The binder, a nanobody, covered a helical surface on the small subunit of exodeoxyribonuclease 7 from the Bacteroidota/Chlorobiota group. This surface has a basic patch of lysine and arginine, an acidic stretch rich in glutamate, and leucines alongside. All structures and outcomes here came from a prediction model and may not reflect real binding.

Target: MSKKEQKNSFESSLKRLEKIVETLEQGEVSLEDSLSLFEEGIHLSKECLETLNKAELKIKQLTKNLNGKFQLTDFEEQ

Starting nanobody, numbered sequentially along the chain: QVQLVESGGGLVQVGGSLRLSCVVSGSIDDDYTMGWYRQAPGKRREMVADIYSSGSTRYAGSVKGRFTISRDNAKKTSYLQMNNVKPEDTGVYYCRLMLNGVYWGQGTQVTVSS

Modelled complex:
């Protein structure tokens, strides 16, 4: 899988999240449908957070390589 | 007007395979989620699989490793590949579309026979 496909996946999730929020804000959807849309939003938010966490880890690894020394600042959080 | 049409249901032997399709009629963009639900006689409708606009998927535990959901955005179609089917997979399978609301198909019967 190319990096272009991964970026499109994250951006697709954000775009869908924006539409979900807009739909819920209009208040024209039934309670049952609103709960379903909200659940979808939670799933997409989780995916976005996982992608950001992966990017953060990669940045820490690159920072270690650039400095030539091992950096543990955010690495030690459990 | 958005409509969902399921197809591909029928009789299948235990251990066999079946592929369900769901086509969305109408002009919509790719910012939607599709899924498959099923309902056995005397039971409530339950989630089987979802495929999100990102392409990521989610499965009920009872079908993981046996069923695969996929989508073709050009055809506005979702597929549910059912492999190694079991008697408990018998039921009416419904397509679900998440767009500016929730839309359901009419359902397609899947019957697993021994």
């Amino acid at each position: 899988m190319s990096k272009k496909e991964q970026k499109n996946s994250f951006e697709s999730s954000l775009k869908r999240l924006e539409k979900i929020v807009e739909t819920l804000e209009q208040g024209e959807v039934s309670l049952e449908d609103s709960l379903s849309l909200f659940e979808e939003g939670i799933h997409l938010s989780k995916e976005c957070l996982e992608t950001l966490n992966k990017a953060e880890l990669k940045i820490k690894q690159l920072t270690k390589n650039l400095n030539g020394k091992f950096q543990l600042t955010d690495f030690e959080e459990q | 007007q958005v409509q969902l049409v399921e197809s591909g249901g029928g009789l299948v032997q235990v251990g066999g395979s079946l592929r369900l399709s769901c086509v969305v009629s109408g002009s919509i963009d790719d910012d939607y989620t599709m899924g498959w639900y099923r309902q056995a006689p005397g039971k409530r409708r339950e989630m089987v699989a979802d495929i999100y606009s990102s392409g990521s998927t989610r499965y009920a535990g009872s079908v993981k490793g046996r069923f695969t959901i996929s989508r073709d955005n050009a055809k506005k179609t979702s597929y549910l590949q059912m492999n190694n089917v079991k008697p408990e997979d018998t039921g009416v399978y419904y397509c679900r579309l998440m767009l500016n609301g929730v839309y359901w198909g009419q359902g397609t019967q899947v019957t697993v026979s021994s």

Initially, the binder's CDR1 faced the target's Lys15, Arg16 and Lys19 and also reached Glu40. CDR2 lay along target Glu39 to Glu47, while CDR3 spanned Arg16 and the stretch from Asp33 to Glu40. Each candidate was built on the baseline, the best design up to that point, and compared with it. Replacements always refer to the binder.

## Candidate 1: S53G/G101R

The model judged S53G/G101R inconsequential for binding, and the starting design remained the baseline. Ser53 in CDR2 had only grazed the target's Ser12 and Arg16, and glycine made no lasting contact. In CDR3, position 101 traded a faint touch on target Leu37 for one on Asp33. Binder Asp31 and Val102 picked up hydrogen bonds, without evident net benefit.

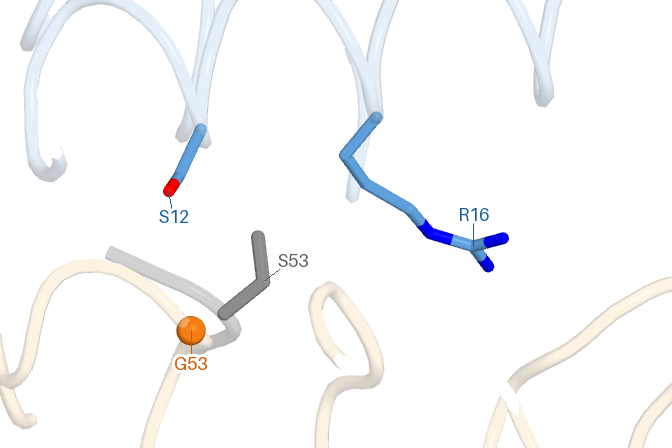
S53G beside target Ser12 and Arg16, with the old side chain in gray, the new in orange and target residues in blue. The close-ups each come from a single predicted structure, whose polar contacts are dashed; a bond that most other predictions lack is treated as absent in the text.

## Candidate 2: D31R/N100H

D31R/N100H amounted to a large downgrade in predicted binding. Asp31 in CDR1 had formed a salt bridge with target Lys15 and a backbone hydrogen bond to Arg16, whereas Asn100 in CDR3 was peripheral. The model could not place the variant reliably. Arginine probably repelled the basic patch, though the histidine may have contributed.

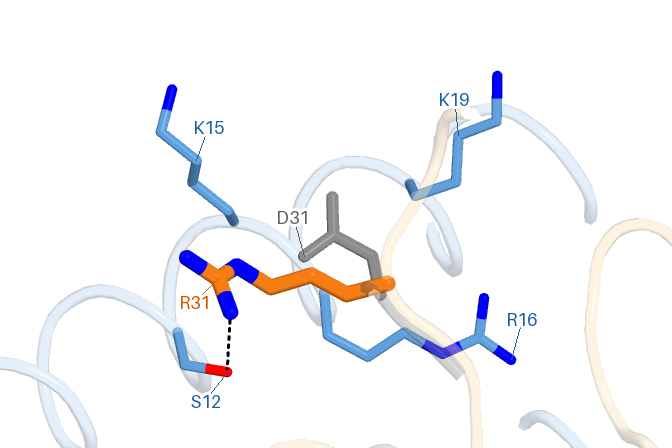
D31R with target Ser12, Lys15, Arg16 and Lys19.

## Candidate 3: T33I/L99Q

The binder bearing T33I/L99Q was expected to hold the target far less well than the baseline. Thr33 in CDR1 had packed against and hydrogen-bonded to target Glu40, and the backbone of Leu99 in CDR3 had bonded to Arg16. No dependable complex emerged, and the old contacts did not reveal which replacement was responsible.

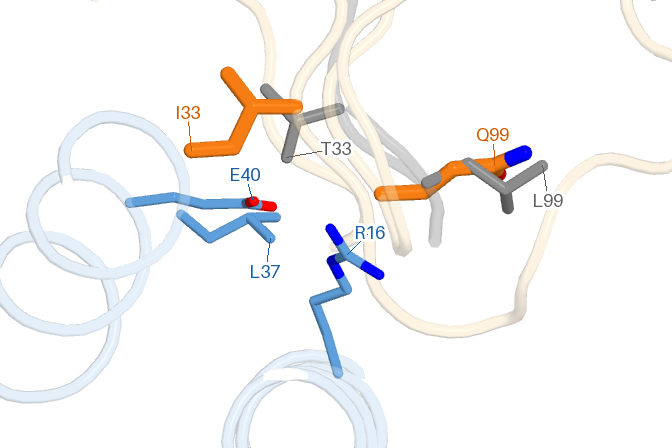
T33I/L99Q laid onto the earlier design's pose, near target Arg16, Leu37 and Glu40.

## Candidate 4: D31S/L99Y

When D31S/L99Y was introduced, the modelled complex was tighter, and it became the baseline. Ser31 gave up the salt bridge to target Lys15 but still lay against Arg16 and bonded to it through the backbone. Tyr99 kept its own backbone bond to Arg16 and added packing and a hydrogen bond with Lys19. Tyrosine suits lysine, offering a ring for the carbon chain and a hydroxyl for the amine. This, with a new bond from binder Ser53 to the target's Ser12 backbone, may have outweighed the lost salt bridge.

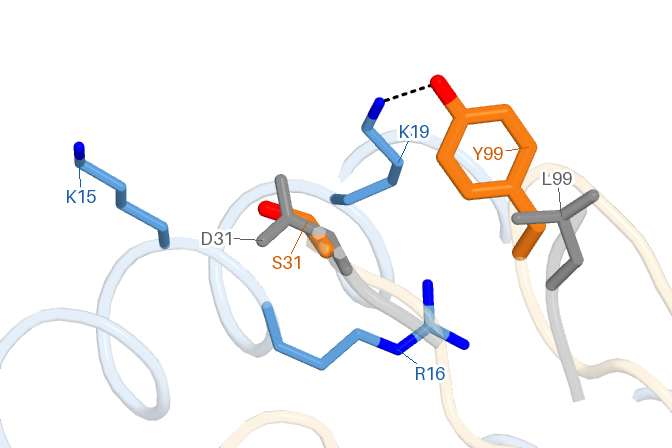
D31S/L99Y with target Lys15, Arg16 and Lys19.

## Candidate 5: Y52H/S54T

The computed verdict on Y52H/S54T was strongly detrimental. In CDR2, Tyr52 had rested across target Glu40, His43 and Leu44, and Ser54 had hydrogen-bonded to Glu47. The variant's position on the target was uncertain. A smaller ring might have covered less of the helix, or threonine's extra methyl might have crowded it.

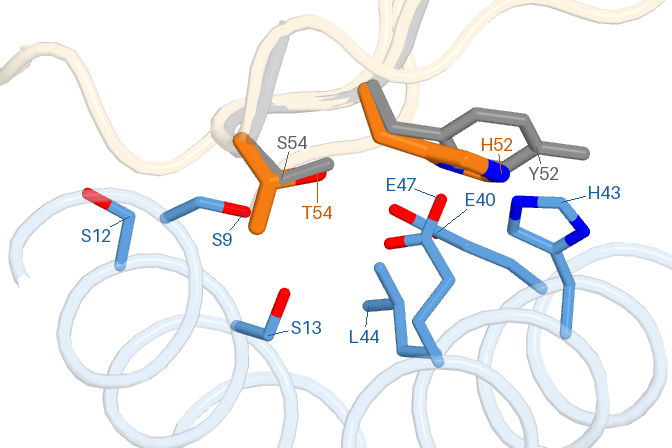
Y52H/S54T overlaid on the earlier design's pose, with target Glu40, His43, Leu44 and Glu47.

## Candidate 6: S53V/M98N

S53V/M98N counted as a predicted upgrade and was carried forward. Valine exchanged serine's hydrogen bond for packing against target Ser12, Arg16 and Leu44, apparently filling a space suited to a compact nonpolar group. In CDR3, Met98 had lain against target Ser36, Leu37 and Glu40. Asparagine's amide hydrogen-bonded to the two polar members of that group, while the Leu37 packing and the backbone bond to Arg16 survived. Either replacement could have supplied the gain.

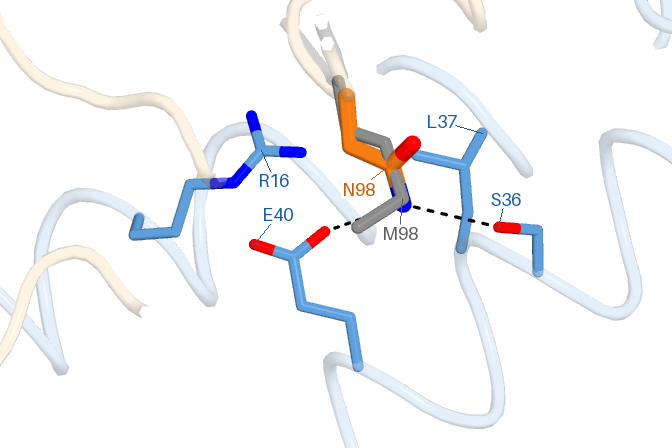
M98N among target Arg16, Ser36, Leu37 and Glu40.

## Candidate 7: D29E/Y32R

With D29E/Y32R, the binder was predicted to stick much more weakly than the baseline. Asp29 in CDR1 had formed a salt bridge with target Lys19, but the longer glutamate merely brushed Lys15. Arg32 lost tyrosine's light touch on target Arg16. The broken bridge and extra positive charge near the basic patch were both plausible causes.

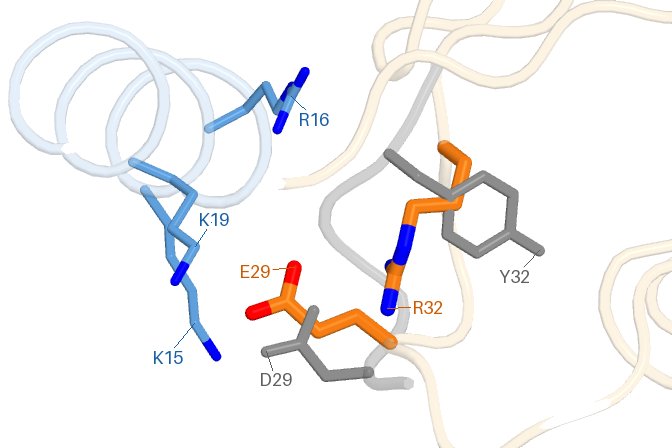
D29E/Y32R facing target Lys15, Arg16 and Lys19.

## Candidate 8: S54H/N98E

Introducing S54H/N98E left the computed complex far weaker, with no trustworthy binding arrangement. Ser54 had bonded to target Glu47, and Asn98 to Ser36 and Glu40. Glutamate at 98 would put like charges together while removing a hydrogen-bond donor, and histidine may have been too bulky at 54.

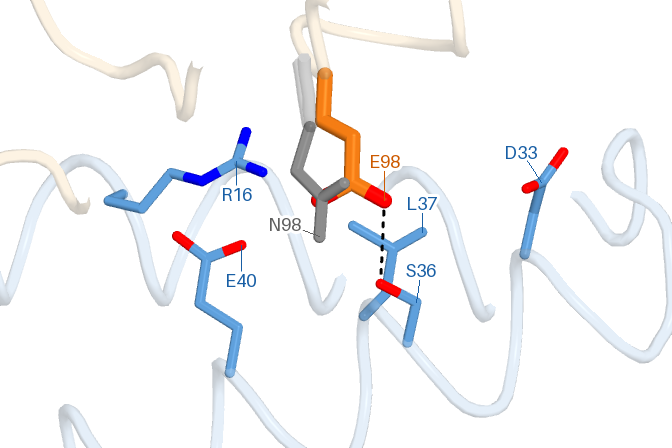
N98E near target Asp33, Ser36, Leu37 and Glu40.

## Candidate 9: D29E/Y52N

The model rated D29E/Y52N as very harmful to binding. Glu29 again failed to reproduce the salt bridge to target Lys19. Asn52 touched target Leu44 and bonded to Glu47, but lacked the ring's contact with Glu40 and His43. Binder Val53 also lost its packing on Leu44, and Ser56 its bond to His43, suggesting that tyrosine had helped seat CDR2.

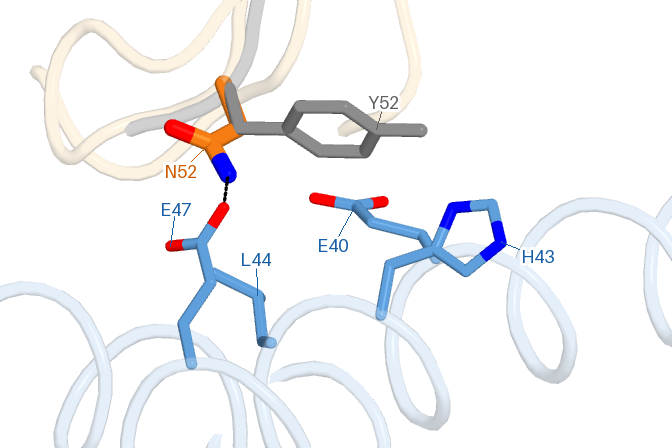
Y52N with target Glu40, His43, Leu44 and Glu47.

## Candidate 10: T33S/V53S

T33S/V53S was a step down in predicted affinity. Ser33 preserved threonine's contacts with target Glu40, whereas Ser53 only skimmed Ser12, Arg16 and Leu44, where valine had packed. Binder Tyr52 gained a bond to target Glu39 but lost Leu44, and binder Asp50 came close to the like-charged Glu39. Reduced packing around position 53 seemed the likelier cause.

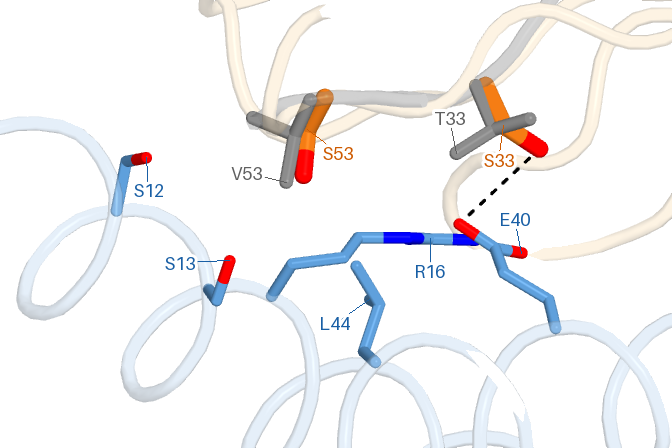
V53S/T33S with target Ser12, Arg16, Glu40 and Leu44.

## Candidate 11: R96S/N98T

The nanobody carrying R96S/N98T was expected to bind less well than the baseline. Arg96 in CDR3 had scarcely reached target Ser36, and serine made no stable contact. Thr98 retained the contacts with target Arg16 and Leu37 but lost the hydrogen bonds to Ser36 and Glu40, which probably mattered more. Binder Val102 also traded packing on Leu37 for a backbone bond to target Asp33.

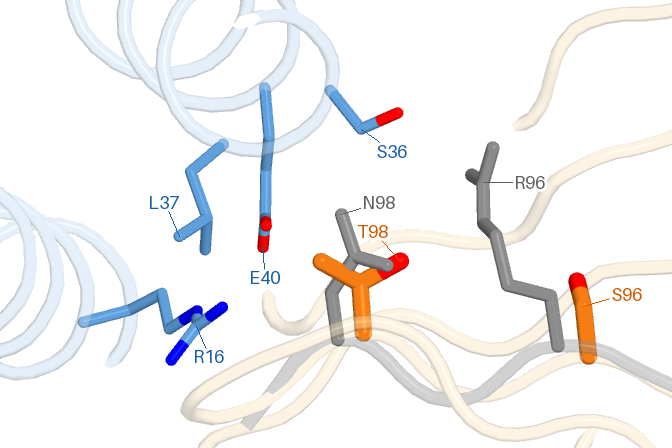
N98T/R96S with target Arg16, Ser36, Leu37 and Glu40.

## Candidate 12: Y52R/V53L

With Y52R/V53L in place, the predicted complex was much weaker and could not be positioned with confidence. Both original residues had packed against target Leu44. Arginine might seem a match for the nearby glutamates, but it lacks tyrosine's broad ring, and leucine may have overfilled valine's space.

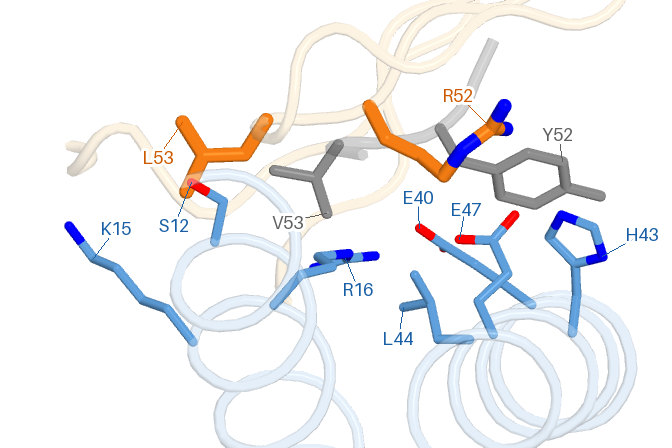
V53L/Y52R near target Ser12, Arg16, Glu40, His43 and Leu44.

## Candidate 13: V53E/R58Y

The prediction for V53E/R58Y was sharply unfavorable. Glu53 hydrogen-bonded to target Ser12 and the Ser13 backbone and still lay against Arg16, but gave up Leu44. In CDR2, Arg58 had formed a salt bridge with target Glu39, whereas tyrosine only grazed His43 and Glu47. Binder Ser56 lost its bond to His43 too. The new polar contacts apparently could not repay these losses.

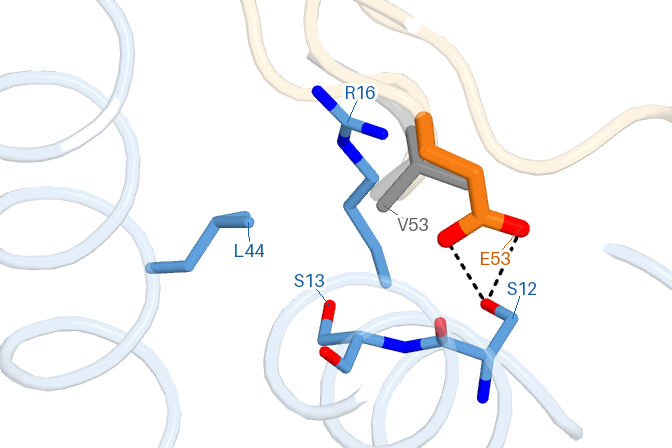
V53E beside target Ser12, Ser13, Arg16 and Leu44.

## Candidate 14: D29P/Y32E

D29P/Y32E came out as a downgrade to modelled binding. Glu32 turned a marginal contact with target Arg16 into a salt bridge. However, Pro29 lost the bridge to Lys19, and binder Ser31 lost its backbone bond to Arg16. Proline's rigidity may have reshaped CDR1, offsetting the new charge pair.

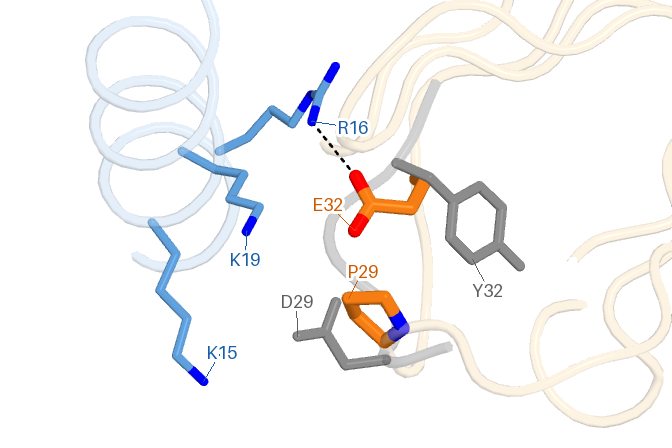
D29P/Y32E with target Lys15, Arg16 and Lys19.

## Candidate 15: D29A/N100T

The binder with D29A/N100T was predicted to hold on more loosely than the baseline. Ala29 made no persistent contact, and position 100 stayed at the fringe, near target Thr23. Although binder Tyr52 gained a hydrogen bond to target Glu39, the missing Lys19 salt bridge offered the simplest explanation.

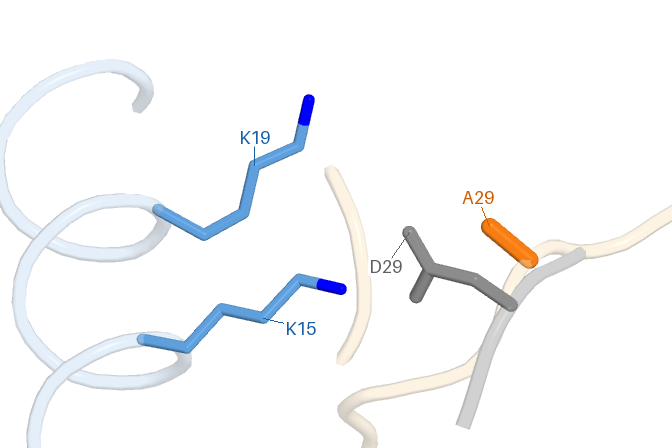
D29A near target Lys15 and Lys19.

## Candidate 16: T33Y/R96N

When T33Y/R96N was introduced, the computed complex tightened, giving a new baseline. Tyr33 packed against target Glu40 without threonine's hydrogen bond, and Asn96 lost arginine's faint contact with Ser36. Elsewhere, binder Ser31 settled against target Arg16, and Arg58 against His43. The replacements may have improved how the loops sat, but their own contacts did not explain the gain.

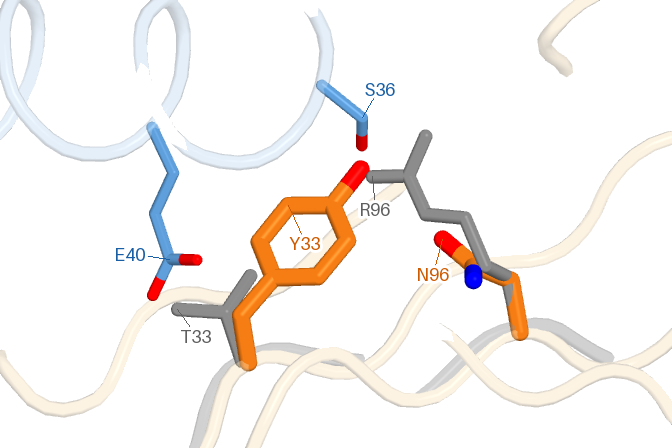
T33Y/R96N with target Ser36 and Glu40.

## Candidate 17: S54A/N98F

The model found S54A/N98F highly detrimental and gave no reliable placement for it. Neither new side chain could make the hydrogen bonds that Ser54 had formed with target Glu47, or Asn98 with Ser36 and Glu40. Since nonpolar methionine had been tolerated at 98, phenylalanine's rigid bulk was a further suspect.

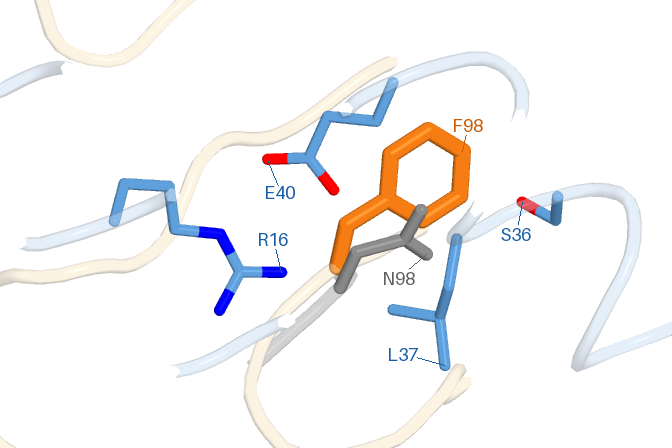
N98F superimposed on the earlier design's pose, with target Arg16, Ser36, Leu37 and Glu40.

## Candidate 18: S56A/N100K

S56A/N100K represented a large drop in predicted binding, and the variant's docking was uncertain. Ser56 in CDR2 had hydrogen-bonded to target His43 and Glu47, while Asn100 had only brushed Thr23. Losing the serine hydroxyl was a plausible cause, though the added positive charge could not be excluded.

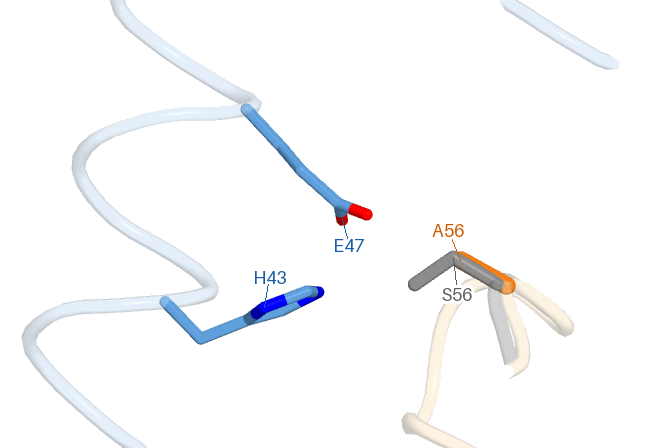
S56A laid onto the earlier design's pose, beside target His43 and Glu47.

## The resulting design

Candidate 16 was the best overall, carrying D31S/T33Y/S53V/R96N/M98N/L99Y. It had a confidently modelled interface and was predicted to bind far better than the starting nanobody.

Final sequence: QVQLVESGGGLVQVGGSLRLSCVVSGSIDDSYYMGWYRQAPGKRREMVADIYVSGSTRYAGSVKGRFTISRDNAKKTSYLQMNNVKPEDTGVYYCNLNYNGVYWGQGTQVTVSS

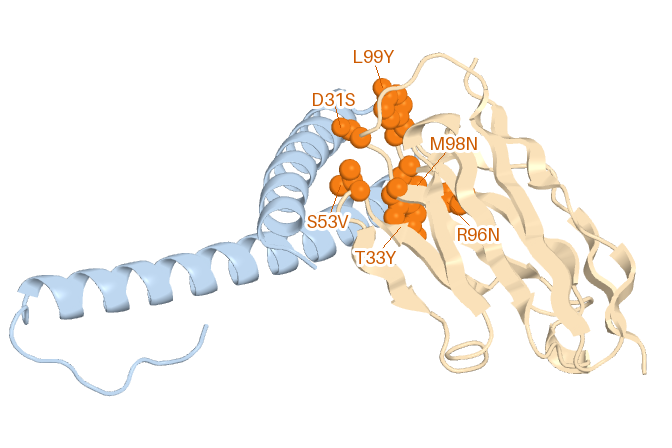
The whole final complex, with the target in pale blue, the binder in pale orange and side chains differing from the start as orange spheres.

## What the target wants

Because replacements came in pairs, the individual preferences remain inferences. At the target's basic patch, the predictions favored binder Asp29, which finally bridged both Lys15 and Lys19, and Tyr99 against Lys19. Target Arg16 was held by backbone bonds from binder positions 31, 98 and 99, and a small neutral serine sufficed at 31.

Along the acidic stretch, they favored neutral hydrogen-bond donors: binder Asn98 for target Ser36 and Glu40, Ser54 for Glu47, and Ser56 for His43 and Glu47. Binder Arg58 supplied the countercharge to Glu39. Packing came from binder Tyr33 on Glu40, Tyr52 across Glu40, His43 and Leu44, compact Val53 between Ser12, Arg16 and Leu44, and Val102 on target Asp33 and Leu37.

The predictions argued against arginine at binder positions 31 and 32, and against acidic or bulky aromatic side chains at 98. Every candidate that replaced Asp29, Tyr52, Ser54, Ser56 or Arg58 fared worse, even with changes as conservative as D29E or S54T, so those residues are best kept.